# Fitting an antibody to an OspC effector

How can a binder cover oily side chains while accommodating the charges and polar groups beside them? This site on a T3SS effector of the OspC family, from Enterobacteriaceae, poses that problem. Its helices and loops mix leucines and aromatic rings with lysines, a glutamate and several amides.

Target sequence: DKKIACHALIFSIAHAKDDIAFYILSKFNFSKEDIVEMDKMGKNMYYDMYDIEYLLSRKNASHKILEYFINQKLVDVNNKFKKVNRGETMLDNAVKYNNIEMIELLLKYGAASKKIE

Starting antibody Fv: VH: EVQLQQSGAELVRPGALVKLSCKASGFTIIYFQMHWVKQRPEQGLELIGWILPLRGKAIYDPKFQDKASITADTSSNTAYLQLSSLTSEDTAVYYCARLQGSSLGYWGQGTTLTVSS VL: DIKMTQSPSSMSASLGESVTITCKASRDVEGEVSWYQQKPWKSPKTLIYYTKNLADGVPSRFSGSGSGQDYSLTISSLESDDTATYYCLQGYSDLVTFGSGTKLELK

The two are predicted to dock like this:
């Protein structure tokens, strides 16, 4: 079931379980709409207080999962969070956690420098 | 360092079948879209199609649906382009490229295919 | 399915001049346009990605702009090394499409 798989995927992202996340991604073709629909319905009860962008960029988040999501257009690099830390971006999160590798990745994909606004 | 090394030039007769290769180093192709691009002499660039090896399915431009077969071997980190029923129209340079976000960020050196009677 | 209409098809310009190449997409591509330089017998080289971001090692005299359906590449302070063919590409749809190319020759 794609909905159950999407929930498991989000759980795997939240816990940075790369093997499990990529296994699920190999078996199901998720669209951006699939991710948005799950989030809109509030059915990921374990992490429903967080935007997917937050989970992809939080402390100890997997840069491989993030890069895959960017390349498959499952997230936009510059989207602002709507839930926890509202108005911040993934780059803000990476900087907050001093995650150099993720900062470099996000900049490579066009994340806006923040002196921002 | 990301590199894409393509197989050597091919000289083949009409009606033959050829398989071109693109070996990646500096990354594992399983998580990336690997694109193939055709360029006829003195002409522009046109997409043939791409494969995302994690999903195992290739997507083709309609013009090449019956001409090309794109595959990947993750154990050798190599993408392949097979072209069948060759005619003079298939004489071209063929490039492999890796998608980065919304652009083809890394390119192989190209393989020249000449179909000569 | 998204057509990229690139113009002009060729141009001549003098060293030190500024030139602009344009691409019009058949629909809004939300800034997912990139630009490539190709010299004879060589693979394309990425110049600009996501409308205006310079690829590593590309001089700042190359710049990109645009939004919606309309995009441009500007090359200022032309150098002889800029003689090449330039292509735009939209990466918005599942199947990327290239513009037809612009041959730039220095006088």
């Amino acid at each position: 079931d794609k909905k159950i798989a999407c929930h498991a995927l989000i759980f795997s992202i939240a816990h940075a379980k790369d093997d499990i996340a990529f296994y699920i991604l190999s078996k199901f073709n998720f669209s951006k709409e699939d991710i948005v629909e799950m989030d809109k319905m509030g059915k990921n009860m374990y992490y429903d207080m967080y935007d997917i962008e937050y989970l992809l960029s939080r402390k100890n988040a997997s840069h491989k999962i993030l890069e895959y999501f960017i390349n498959q257009k499952l997230v936009d690099v510059n989207n602002k969070f709507k839930k926890v830390n509202r108005g911040e971006t993934m780059l803000d999160n990476a900087v907050k956690y001093n995650n150099i590798e993720m900062i470099e990745l996000l900049l490579k994909y066009g994340a806006a420098s923040k002196k921002i606004e | 360092e990301v590199q894409l090394q393509q197989s050597g030039a091919e000289l083949v007769r009409p009606g033959a079948l050829v398989k071109l290769s693109c070996k990646a180093s500096g990354f594992t192709i399983i998580y990336f879209q690997m694109h193939w691009v055709k360029q006829r002499p003195e002409q522009g660039l046109e997409l043939i199609g791409w494969i995302l090896p994690l999903r195992g399915k290739a997507i083709y431009d309609p013009k090449f649906q019956d001409k090309a077969s794109i595959t990947a071997d993750t154990s050798s980190n190599t993408a392949y382009l097979q072209l069948s029923s060759l005619t003079s129209e298939d004489t071209a340079v063929y490039y492999c490229a890796r998608l980065q976000g919304s652009s083809l960020g890394y390119w192989g050196q190209g393989t020249t295919l000449t179909v000569s009677s | 399915d998204i057509k990229m209409t690139q113009s002009p098809s060729s141009m001549s310009a003098s060293l030190g001049e500024s030139v602009t190449i344009t691409c019009k997409a058949s629909r809004d591509v939300e800034g997912e346009v990139s630009w490539y330089q190709q010299k004879p017998w060589k693979s394309p080289k990425t110049l600009i990605y996501y409308t205006k971001n310079l690829a590593d090692g590309v001089p700042s005299r190359f710049s990109g702009s645009g939004s919606g359906q309309d995009y441009s590449l500007t090359i200022s302070s032309l150098e002889s090394d800029d003689t090449a063919t330039y292509y735009c590409l939209q990466g918005y749809s599942d199947l990327v499409t290239f513009g037809s190319g612009t041959k730039l020759e220095l006088k």

All structures and outcomes here are computed predictions, not laboratory measurements. H: and L: mark the antibody's heavy and light chains, and unprefixed residues belong to the target. Numbering runs sequentially along each chain and follows no antibody scheme. Each candidate is made from and compared with the current lead, initially the starting design.

## H:S102F

H:S102, in CDR-H3, only grazes K73. What happens with phenylalanine in its place?

Result: The swap is predicted to be strongly deleterious and is dropped. No reliable binding pose emerges, perhaps because the loop lacks room for a ring.

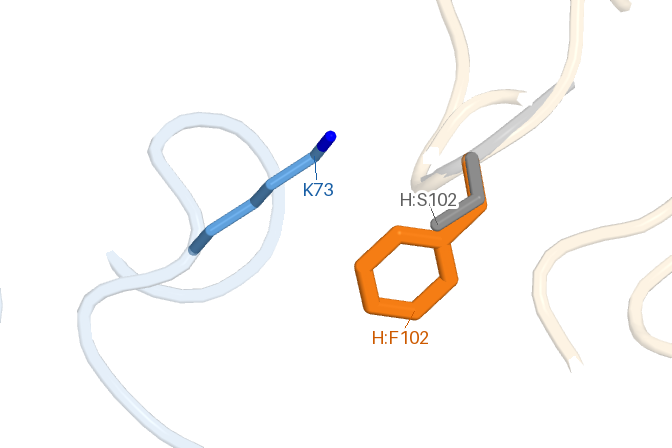
H:S102F beside K73, with the old side chain gray, the new one orange and the target residue blue. Dashes in these pictures mark polar contacts in a single prediction; a bond that most other predictions lack is treated as absent in the text.

## L:E32Y

L:E32, in CDR-L1, forms a salt bridge with K73. How does an uncharged tyrosine compare?

Result: The candidate outperforms in silico and becomes the current lead. L:Y32 just brushes D76. Elsewhere, L:Y49 settles against G110, and H:Q100 loses its packing against K108. These shifts suggest that a better overall fit outweighs the salt bridge, which may be worth little if exposed to water.

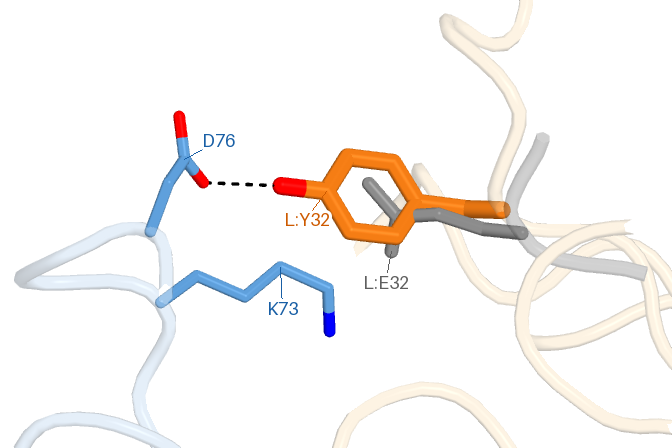
L:E32Y with K73 and D76.

## H:L54T

H:L54, in CDR-H2, nestles against L25, S26 and Y68. What does threonine do here?

Result: It underperforms badly in silico, with no dependable pose, so leucine stays. Shorter and more polar, threonine probably cannot cover this largely hydrophobic patch.

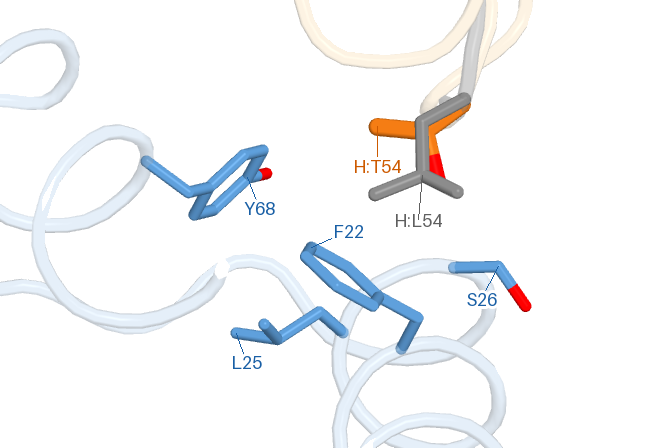
H:L54T laid onto the earlier design's pose, with F22, L25, S26 and Y68.

## H:F32Y

H:F32, in CDR-H1, rests against E67. What is the effect of adding a hydroxyl to its ring?

Result: The swap is predicted to be neutral and is not kept. H:Y32 retains the packing and hydrogen-bonds to E67, while H:L54 gains contact with F22. The new bond may only repay the cost of pulling water away from its partners.

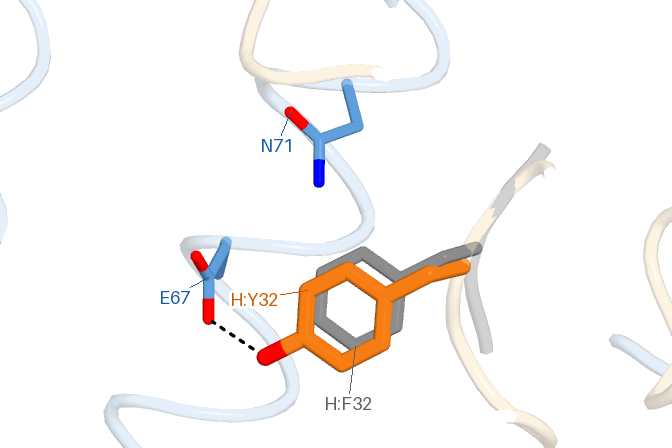
H:F32Y with E67 and N71.

## H:R55H

H:R55, in CDR-H2, hydrogen-bonds to the S26 backbone and lies against S26, F28 and N29. How does histidine fare?

Result: The candidate underperforms by a wide margin in silico and is discarded. It cannot be placed with confidence. A short, rigid imidazole may be unable to reach the backbone as flexible arginine does.

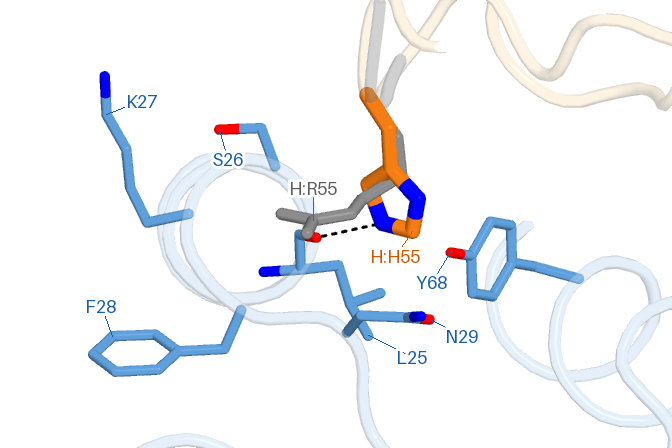
H:R55H with L25 through N29 and Y68.

## H:L52F

H:L52, also in CDR-H2, leans on Y68. What follows from offering that tyrosine an aromatic partner?

Result: Phenylalanine is predicted to be highly deleterious, and the current lead stands. No trustworthy pose is found. Rings can stack, but this one may be too bulky for the available space.

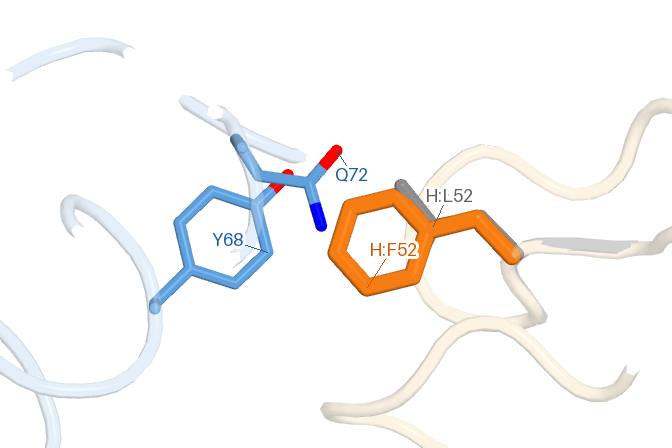
H:L52F laid onto the earlier design's pose, with Y68 and Q72.

## H:Y31G and H:F32L

In CDR-H1, H:Y31 contacts F22 and H:F32 contacts E67. What happens when glycine and leucine replace these rings?

Result: The pair underperforms severely in silico, yields no convincing complex and is dropped. Lost packing and a floppier loop are plausible causes, but neither swap can be blamed individually.

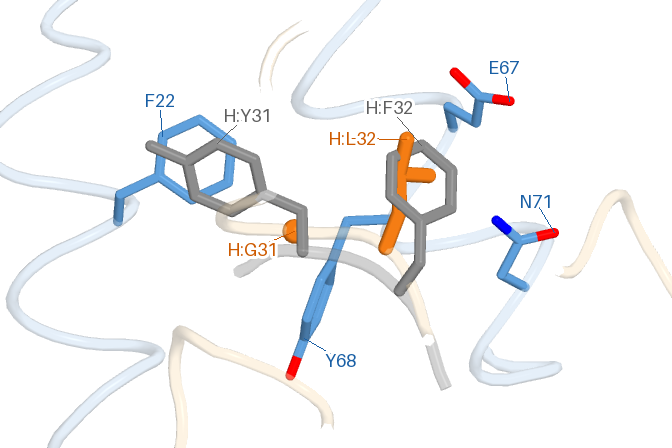
H:Y31G and H:F32L with F22, E67, Y68 and N71.

## H:L52I

H:L52 still sits against Y68. How does its isomer, isoleucine, compare?

Result: This swap is predicted to be strongly deleterious too, leaving no reliable pose, and leucine is retained. Since both a larger residue and an equally sized one fare poorly, the position seems to depend on leucine's particular shape.

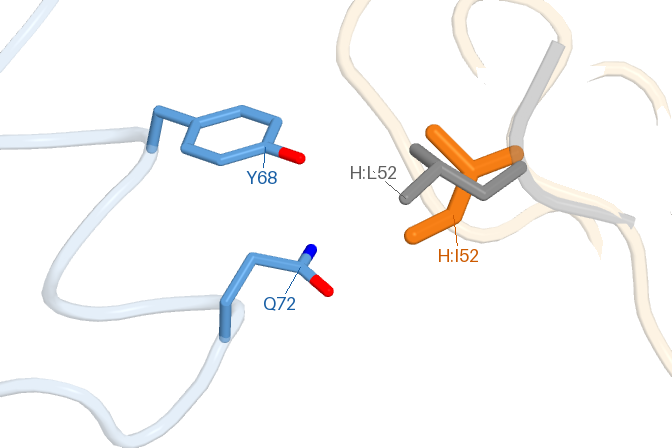
H:L52I laid onto the earlier design's pose, with Y68 and Q72.

## H:L99Y

H:L99, in CDR-H3, makes only glancing contact with N71. What does tyrosine change?

Result: The candidate is predicted to be neutral and is not adopted. H:Y99 hydrogen-bonds to K73, L:Y32 gains packing with K73, and L:Y49 with Y109. H:R55 trades its bond to the S26 backbone for one to N29. The contacts alone do not explain why these additions bring no net benefit.

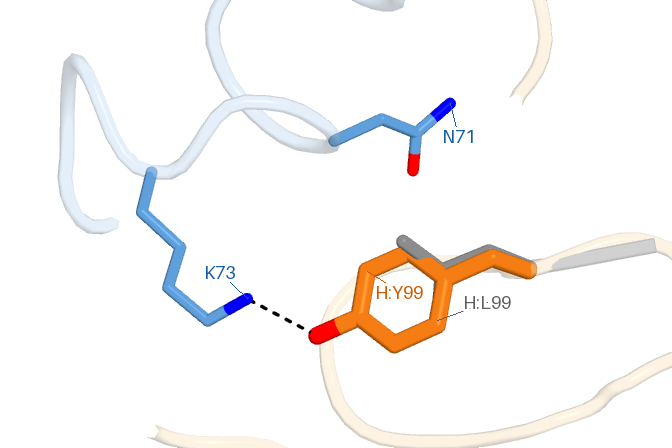
H:L99Y with N71 and K73.

## H:L99S and L:Y49L

H:L99 skims N71, while the framework residue L:Y49 lies against G110. How does a candidate with smaller side chains at both positions fare?

Result: It greatly underperforms in silico, and neither swap is kept. H:S99 remains marginal at N71, and L:L49 only brushes K108. L:N53 gains packing with G110, while H:R55 loses its bond to the S26 backbone. Removing the tyrosine's flat surface may be costly, though the serine could also be responsible.

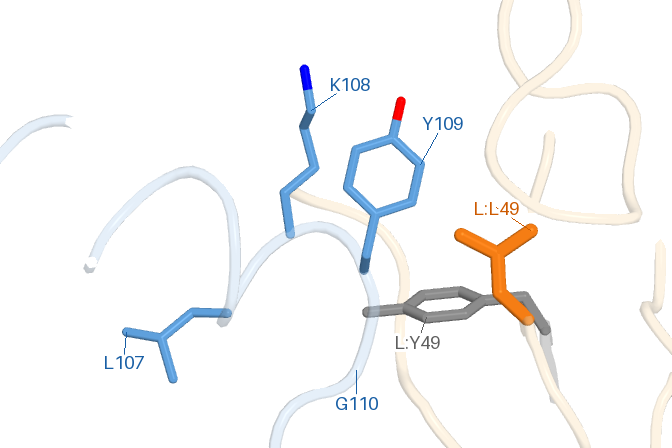
L:Y49L with L107, K108, Y109 and G110.

## L:N53Y

L:N53, in CDR-L2, scarcely reaches G110. What comes of a tyrosine here?

Result: The swap is predicted to be very deleterious and is set aside. Without a credible pose the cause is unclear, although crowding at the interface edge is possible.

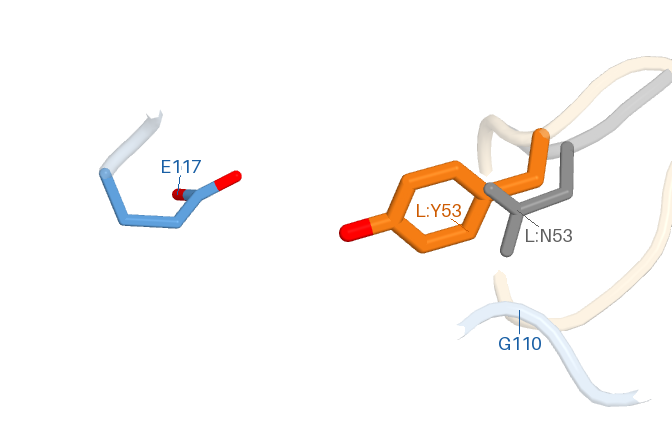
L:N53Y with G110 and E117.

## H:R55Q and L:Y92K

H:R55 bonds to the S26 backbone and contacts S26, F28 and N29. L:Y92, in CDR-L3, lightly touches K73 in the current lead. What do glutamine and lysine do together?

Result: The pair is predicted to be beneficial, and both swaps enter the current lead. H:Q55 hydrogen-bonds to the backbones of L25 and F28 while staying against S26. L:K92 only grazes K73, and H:Q100 regains packing with K108. An amide can both donate and accept hydrogen bonds, which plausibly suits this stretch of backbone, but neither swap is tested alone.

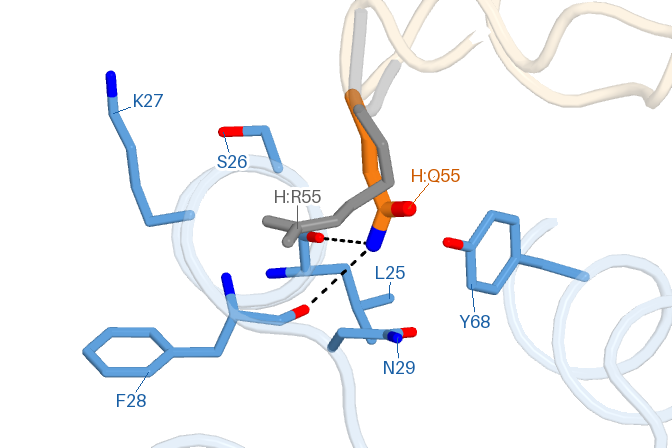
H:R55Q with L25 through N29 and Y68.

## H:Q55Y and L:Y49W

H:Q55 bonds to the L25 and F28 backbones and contacts S26, while L:Y49 rests on G110. What is the effect of enlarging both?

Result: The candidate underperforms heavily in silico, with no dependable pose, and is discarded. Tyrosine may disrupt the backbone bonding, or tryptophan may crowd G110. Their effects cannot be separated.

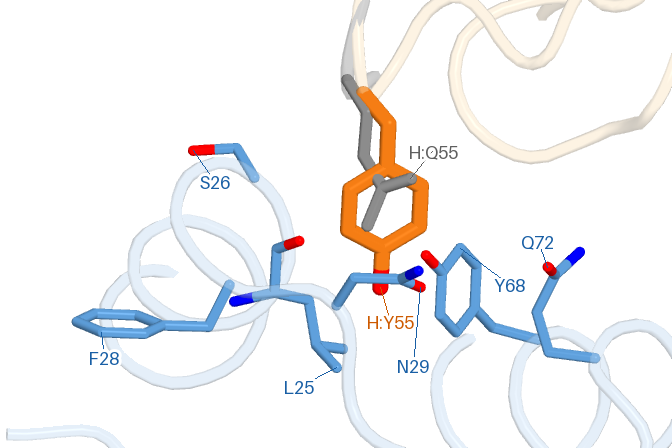
H:Q55Y laid onto the earlier design's pose, with L25, S26, F28, N29, Y68 and Q72.

## H:L99I

H:L99 still makes little contact with N71. What happens when its branch moves closer to the backbone?

Result: Isoleucine outperforms leucine in silico and joins the current lead. H:I99 fits against N71, and H:Q55 adds a hydrogen bond to N29. The earlier branch probably puts bulk where N71 can meet it. The same exchange fares poorly at H:L52, so its value depends on the surroundings.

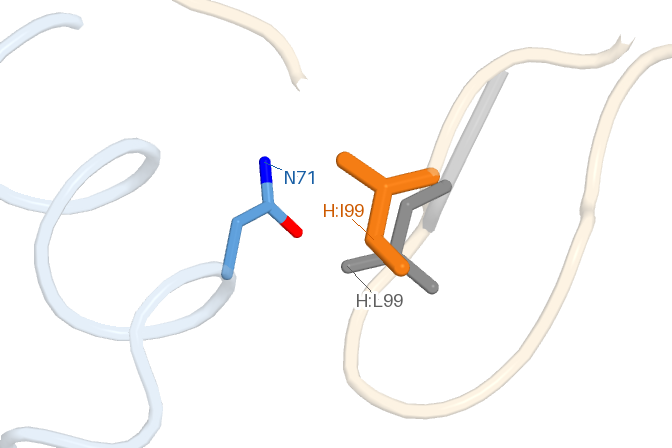
H:L99I with N71.

## H:R98D and L:Y49F

H:R98, in CDR-H3, lies near the like-charged K108 in the starting design. In the current lead it forms a salt bridge with E67 and a hydrogen bond to Y109. L:Y49 now bonds to the K108 and G110 backbones and rests against Y109 and G110. What follows from reversing the charge and removing the hydroxyl?

Result: The pair is predicted to be deleterious and is not kept. H:D98 has no stable target contact. L:F49 preserves the packing without the hydrogen bonds, and H:Q100 loses a bond to the K108 backbone. Lost polar contacts are the likely cause, though each swap's share is unknown.

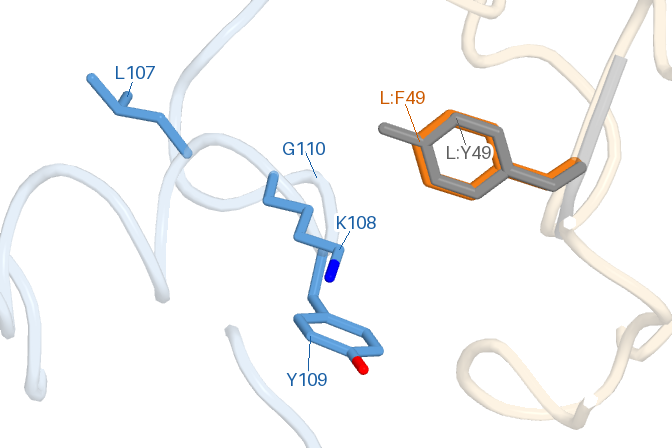
L:Y49F with L107, K108, Y109 and G110.

## The design with L:E32Y, H:R55Q, L:Y92K and H:L99I

The best design overall carries these four swaps and far outperforms the start in silico. Confidence in its predicted interface is moderate.

Final sequence: VH: EVQLQQSGAELVRPGALVKLSCKASGFTIIYFQMHWVKQRPEQGLELIGWILPLQGKAIYDPKFQDKASITADTSSNTAYLQLSSLTSEDTAVYYCARIQGSSLGYWGQGTTLTVSS VL: DIKMTQSPSSMSASLGESVTITCKASRDVEGYVSWYQQKPWKSPKTLIYYTKNLADGVPSRFSGSGSGQDYSLTISSLESDDTATYYCLQGKSDLVTFGSGTKLELK

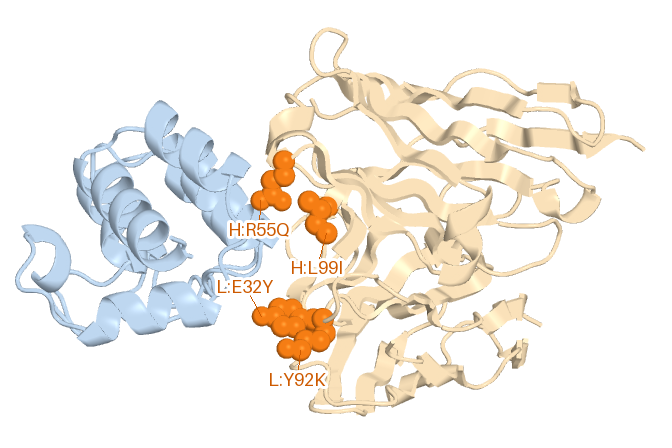
The whole final complex, with the target pale blue, the binder pale orange and the side chains that differ from the start as orange spheres.

## What this target wants

The predictions favor closely fitted hydrophobic side chains: leucine at H:52 against Y68, leucine at H:54 against L25, S26 and Y68, and isoleucine at H:99 against N71. They also support keeping the CDR-H1 rings against F22 and E67, with phenylalanine or tyrosine serving at H:32.

Around this packing, the favored design places polar groups that often engage the target's backbone. Glutamine at H:55, adopted together with L:K92, meets L25, F28 and N29. Arginine at H:98 pairs with E67, glutamine at H:100 bonds to K108, and tyrosine at L:49 offers both ring and hydroxyl to K108 through G110. The backbones of H:G101 and L:G91 bond to N71 and K73, respectively. At L:32, tyrosine ends up against K73 and is preferred to a salt-bridging glutamate.

The predictions argue against reshaping the CDR-H2 leucines or introducing rings at H:55, H:102 or L:53. Stripping the CDR-H1 rings, replacing L:Y49 and reversing the charge of H:R98 also look unfavorable, although that evidence comes only from paired swaps.